User: The target is a DUF1858 domain-containing protein from Bacteroidota.

Target sequence: MKNKNILLITPKSKIGELLEAYPELEEVLFSLSPSFKKLKNPALRKTIGKVATLQQVARVGNLSIDSLVNELRKRAGQETLELNELYQTESVTKPDWVKSENIKFEFDAIPVINAGENPMGIIFEYLDNLGNSEILLFKTPFFPAPILEKIKRKGFATFTLCLNENEFDNYIQKEH

Starting minibinder: NPSPKERFEDYLNILKKAEKQIPYSEEIEETIEQAYELIEKGKKLETEEFQQFVLDFLEEYIIELYELSQQ

Advisor: The structures and outcomes that follow are a model's predictions, plausible but untested by experiment.

User: The first trial changes binder phenylalanine 53 to tyrosine. This helix 3 residue rests against target Phe36, Lys38, Leu39 and Leu44. Does the edit strengthen predicted binding?

Advisor: No, predicted binding gets weaker, so the starting design remains the template. Tyr53 hydrogen-bonds to the backbone of target Ser35, but both it and binder Phe57 lose target Phe36. Accommodating the hydroxyl probably disturbs the hydrophobic fit.

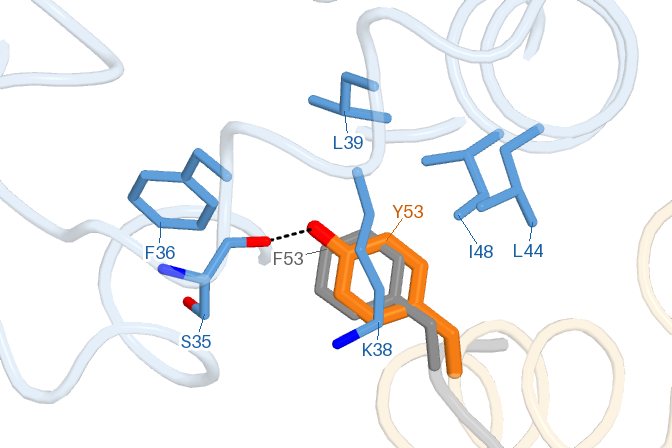
Phenylalanine 53 to tyrosine near target Ser35, Phe36 and Leu44, with the old side chain gray, the new one orange and target residues blue. Each close-up shows one of several predicted models, with close polar atoms joined by dashes; the text goes by what most predictions agree on, which may be fewer bonds.

User: Binder Phe50, also in helix 3, touches target Asn41 and Leu44. Would phenylalanine 50 to aspartate be expected to raise or lower binding?

Advisor: Raise it, most likely, and this becomes the template. Asp50 keeps the Leu44 contact and hydrogen-bonds to Asn41. A small polar group seems to suit this edge of the hydrophobic patch.

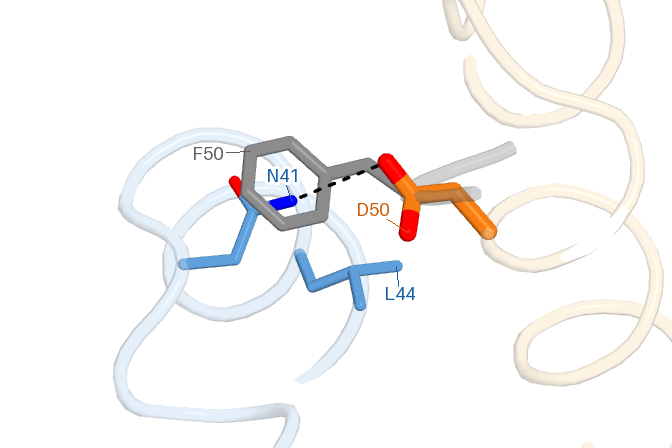
Phenylalanine 50 to aspartate, with target Asn41 and Leu44.

User: Do phenylalanine 53 to glutamine and glutamine 71 to histidine together improve or spoil predicted binding? Binder Phe53 covers the target's Phe36 patch, now including Ile48, while the terminal Gln71 touches target Ile147.

Advisor: They are predicted to spoil it. The binder shifts, Gln53 retains only Leu44, and His71 finds no lasting partner. Losing the ring's hydrophobic surface is a plausible cause, though the edits cannot be separated.

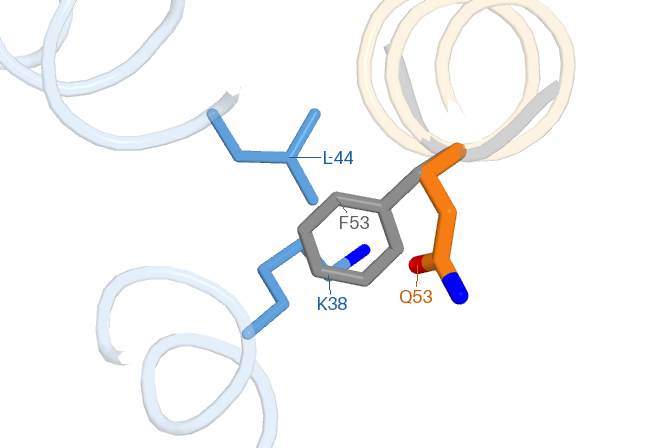
Phenylalanine 53 to glutamine near target Lys38 and Leu44, with the old binder overlaid on the new pose.

User: Binder Glu27, in helix 2, grazes target Ala145 and Pro146. Does glutamate 27 to arginine weaken the modelled interaction?

Advisor: No, the modelled interaction is essentially unaffected, and the template stays. Arg27 makes no persistent contact, suggesting that this position is too peripheral for its charge to matter much.

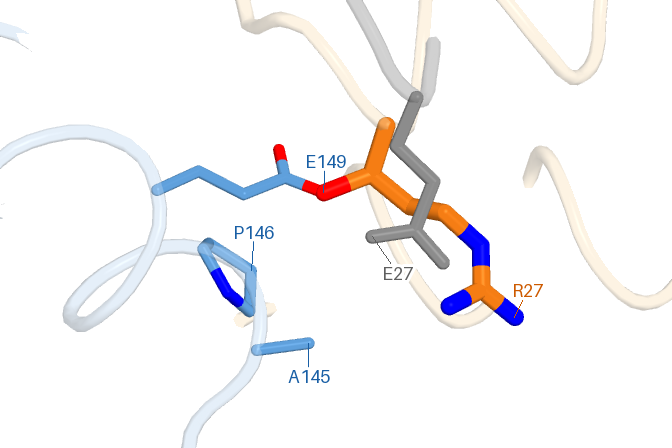
Glutamate 27 to arginine, with target Ala145, Pro146 and Glu149.

User: Does phenylalanine 53 to glutamate, replacing the binder's ring on the Phe36 patch, strengthen predicted binding?

Advisor: No, predicted binding stays about the same. The binder adopts a different pose, with Glu53 touching target Leu44 and forming a salt bridge with Lys38. That charge pair may offset the lost hydrophobic contacts.

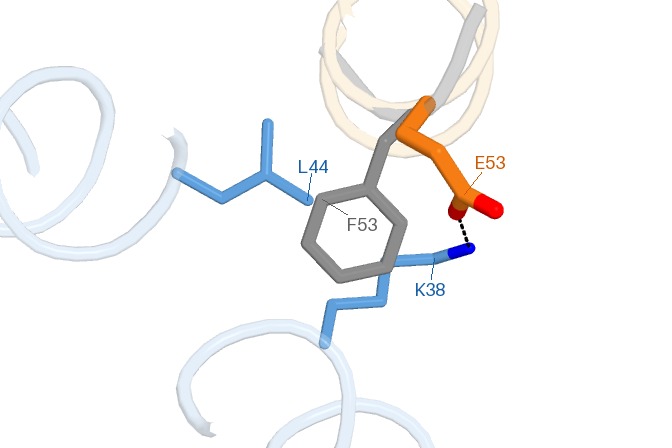
Phenylalanine 53 to glutamate near target Lys38 and Leu44, with the old binder overlaid on the new pose.

User: Binder Gln70, late in helix 3, only brushes target Ile113, Asn118, Phe142 and Ile147. Would glutamine 70 to lysine be expected to raise or lower binding?

Advisor: Neither; it would likely leave predicted binding unchanged. Lys70 holds no target residue, and binder Leu68 leaves target Pro146. This end of the helix apparently contributes little.

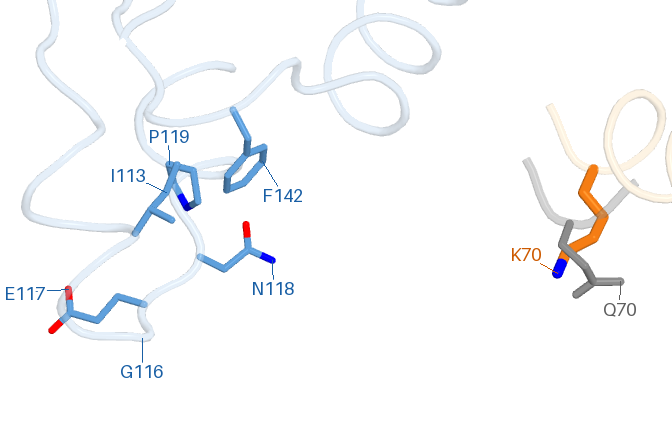
Glutamine 70 to lysine, with target Ile113, Asn118 and Phe142.

User: Does phenylalanine 53 to aspartate, putting a shorter acid in place of the binder's ring on the Phe36 patch, improve or spoil computed binding?

Advisor: It seems to do neither in the predictions, so the template keeps Phe53. The pose shifts, and Asp53 touches target Leu44 and pairs with Lys38. Binder Glu27 and Glu30 gain salt bridges to target Arg59 and Lys12, while Glu37 loses its bridge to target Lys50. Again, charge pairing may compensate for the ring.

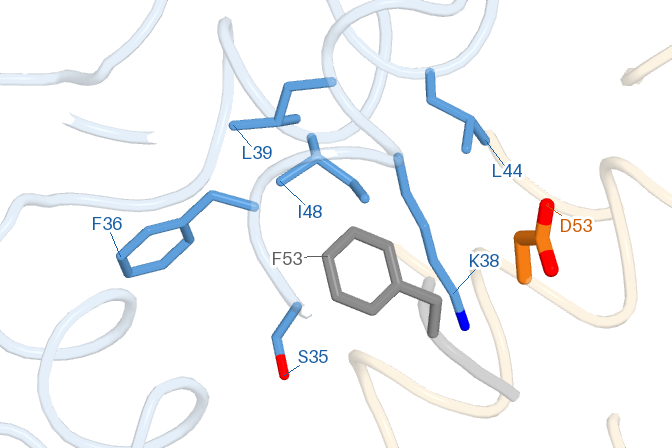
Phenylalanine 53 to aspartate, with target Phe36, Lys38, Leu39 and Leu44.

User: Binder Gly42, in helix 2, lightly touches target Thr47. Does glycine 42 to asparagine weaken the modelled interaction?

Advisor: Yes, it is predicted to weaken it. The binder shifts, and Asn42 has no stable target partner. The contacts do not explain the loss, though a side chain may crowd this end of the helix.

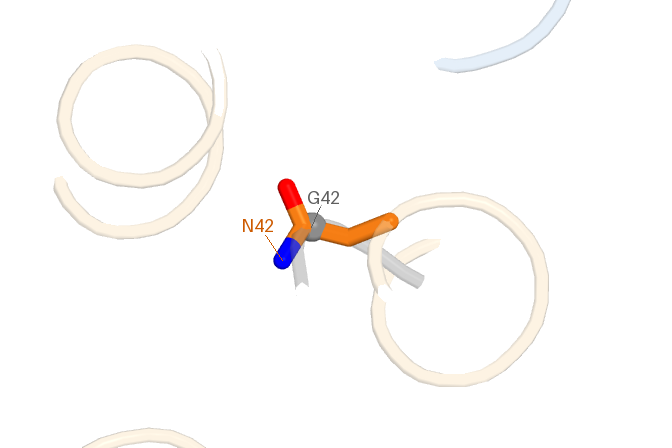
Glycine 42 to asparagine, with no target residue near enough to draw.

User: Binder Asp50 hydrogen-bonds to target Asn41 and touches Leu44. Does aspartate 50 to glycine strengthen predicted binding?

Advisor: No, predicted binding gets far weaker, and the binder can no longer be placed reliably. Glycine offers no side chain to either partner and may also loosen helix 3, which could explain why it fares so much worse than aspartate.

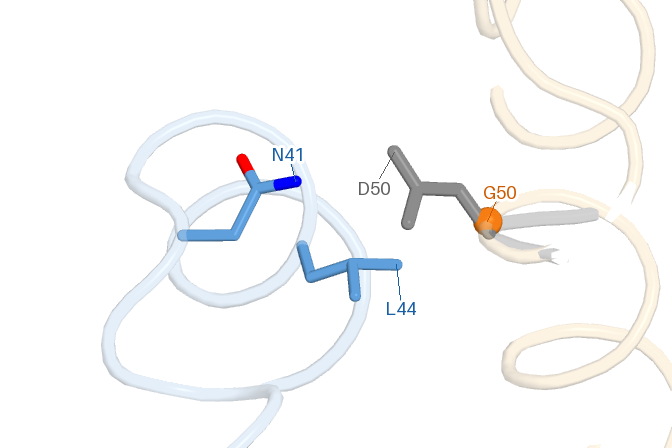
Aspartate 50 to glycine near target Asn41 and Leu44, with the variant overlaid on the earlier pose.

User: Binder Lys41, in helix 2, sits near the like-charged target Lys50. Binder Phe57, in helix 3, contacts target Phe36, Ile48, Ala52, Gln56, Val57 and Val60. Would lysine 41 to serine with phenylalanine 57 to leucine be expected to raise or lower binding?

Advisor: Lower it, most likely. Ser41 touches target Thr47 and removes the charge repulsion, but Leu57 keeps only Ile48, Gln56 and Val60. Binder Phe53 also loses Phe36 and Leu39. Leucine may underfill the pocket, although neither edit is tested alone.

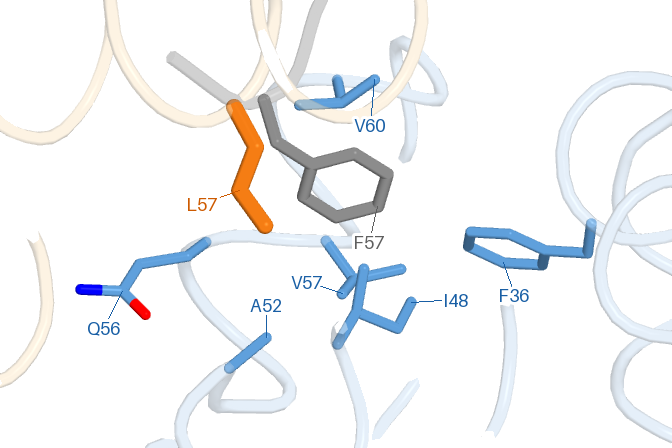
Phenylalanine 57 to leucine, with target Phe36, Ile48, Ala52 and Val60.

User: Binder Leu45, in the loop before helix 3, touches target Ala43, and binder Glu49 grazes target Lys38. Do leucine 45 to phenylalanine and glutamate 49 to lysine improve or spoil predicted binding?

Advisor: They seem to do neither in the model, so neither is kept. Phe45 reaches Leu44 as well as Ala43, Lys49 remains marginal, and binder Asp50 trades target Asn41 for a salt bridge with Lys38. The edits could be individually neutral or could cancel out.

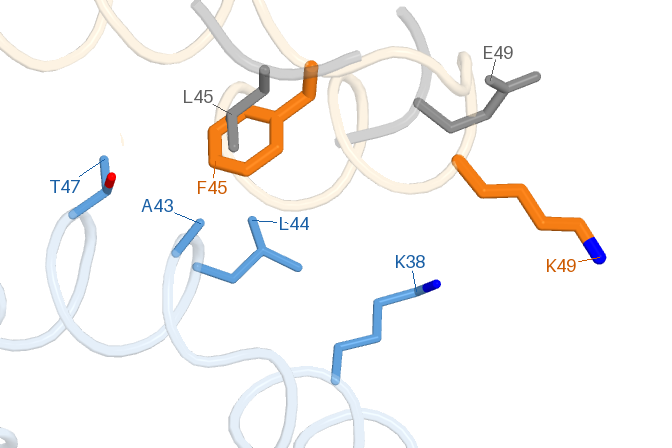
Leucine 45 to phenylalanine and glutamate 49 to lysine, with target Lys38, Ala43, Leu44 and Thr47.

User: Do aspartate 50 to glutamate and phenylalanine 57 to isoleucine weaken the modelled interaction? Binder Asp50 meets target Asn41 and Leu44, while Phe57 fills the pocket around target Ile48 and Val60.

Advisor: Yes, the predicted interaction weakens. In a shifted pose, Glu50 keeps the Asn41 hydrogen bond but loses Leu44, and Ile57 touches only Ala52 and Gln56. An underfilled pocket is again plausible, though the longer acid may share the blame.

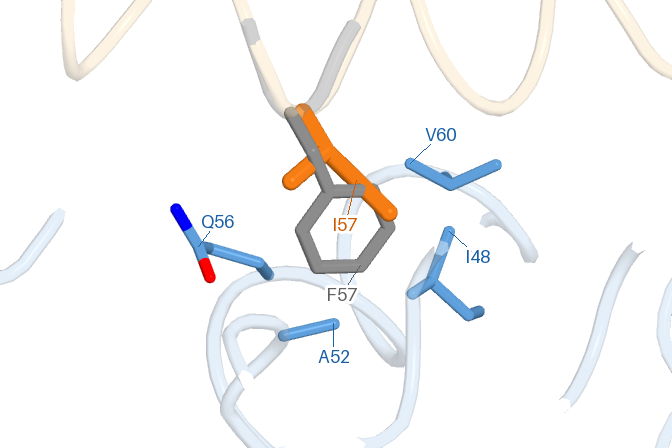
Phenylalanine 57 to isoleucine near target Ile48, Ala52, Gln56 and Val60, with the old binder overlaid on the new pose.

User: In helix 3, binder Val54 lies against target Thr47 and Ile48, while Tyr66 has no regular target contact. Does valine 54 to glycine with tyrosine 66 to valine strengthen computed binding?

Advisor: No, predicted binding gets weaker. Gly54 only skims Ile48, Val66 stays off the target, and binder Leu38 loses target Val51. A gap at position 54 may be responsible, but either edit could also destabilize the helix.

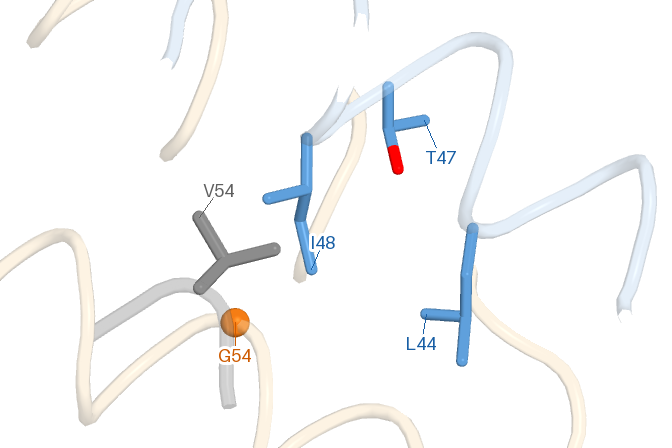
Valine 54 to glycine, with target Leu44, Thr47 and Ile48.

User: Would leucine 45 to phenylalanine with leucine 58 to isoleucine be expected to raise or lower binding? Binder Leu45 touches target Ala43, and Leu58, in helix 3, makes no sustained target contact.

Advisor: Raise it, most likely, and both edits enter the template. Phe45 spreads across Ala43, Leu44 and Thr47, Ile58 stays off the target, and binder Asp50 again switches from Asn41 to Lys38. The broader ring may help, but it brings no gain alongside Lys49, so Ile58 could matter through the binder's internal packing.

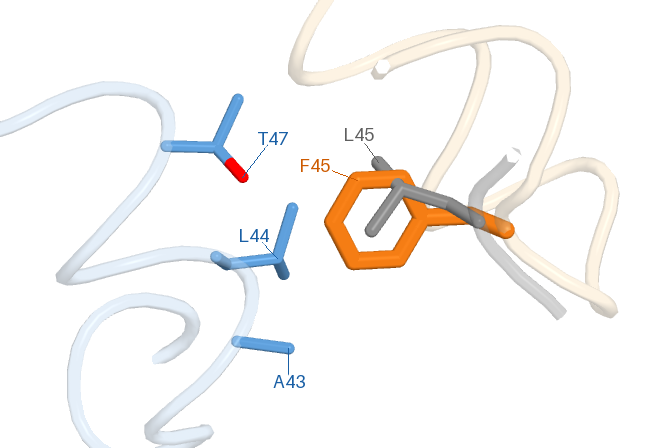
Leucine 45 to phenylalanine, with target Ala43, Leu44 and Thr47.

User: Binder Tyr61, in helix 3, leans on target Val51 and Gln56, hydrogen-bonding to Gln56 and the Val51 backbone. Does tyrosine 61 to glutamine improve or spoil predicted binding?

Advisor: It is predicted to improve it, and the edit is kept. Gln61 retains only the hydrogen bond to Gln56. Contacts alone do not explain the gain; perhaps the smaller side chain lets the helix settle more comfortably.

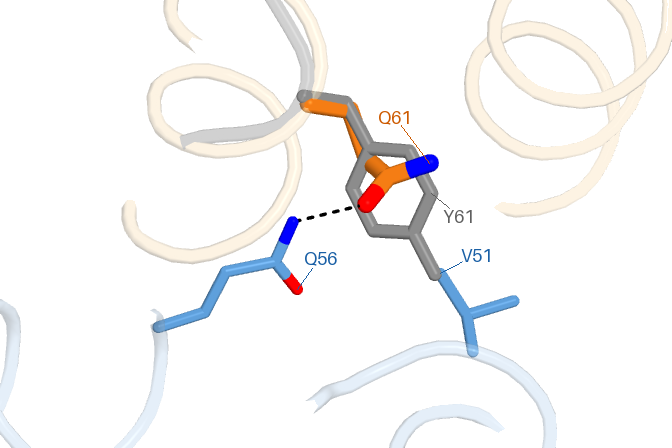
Tyrosine 61 to glutamine near target Val51 and Gln56, with the old binder overlaid on the new pose.

User: Which design is best overall, and what does this target want?

Advisor: The best carries Phe45, Asp50, Ile58 and Gln61. It is predicted to bind far better than the start, with a confidently modelled interface.

Final sequence: NPSPKERFEDYLNILKKAEKQIPYSEEIEETIEQAYELIEKGKKFETEEDQQFVLDFIEEQIIELYELSQQ

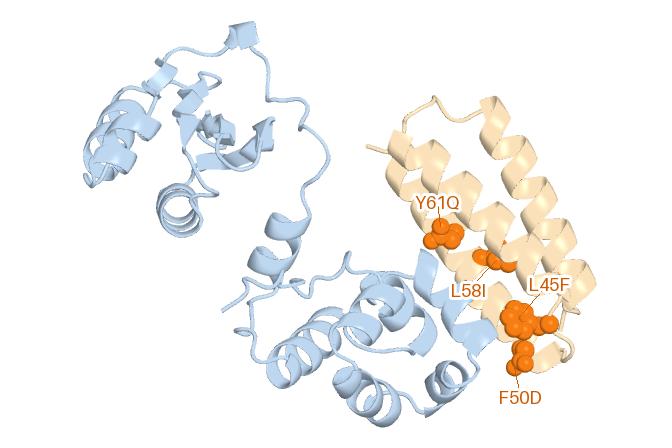
The final complex, with the target pale blue, the binder pale orange and side chains that differ from the start as orange spheres.

The predictions favor a hydrophobic center, with binder Phe53, Val54 and Phe57 covering the target surface around Phe36, Leu44, Ile48 and Val60. Binder Leu38 and Phe45 extend that cover toward target Val51 and Ala43, with Phe45 favored in combination with Ile58.

At the rim, they favor polar binder residues: aspartate at 50, within reach of target Asn41 or Lys38, and glutamine at 61, facing target Gln56. Binder Glu37, Glu49, Glu60 and Glu67 complement target Lys50, Lys38 and Arg59, though their individual value is untested. Acids at binder position 53 are tolerated without gain, and the edits at 27 and 70 change little.

In the binder, the predictions argue against glycine at 50 above all, and against asparagine at 42 and tyrosine at 53. Glutamine at 53, glycine at 54 and smaller side chains at 57 also look unfavorable, though that evidence comes only from paired edits.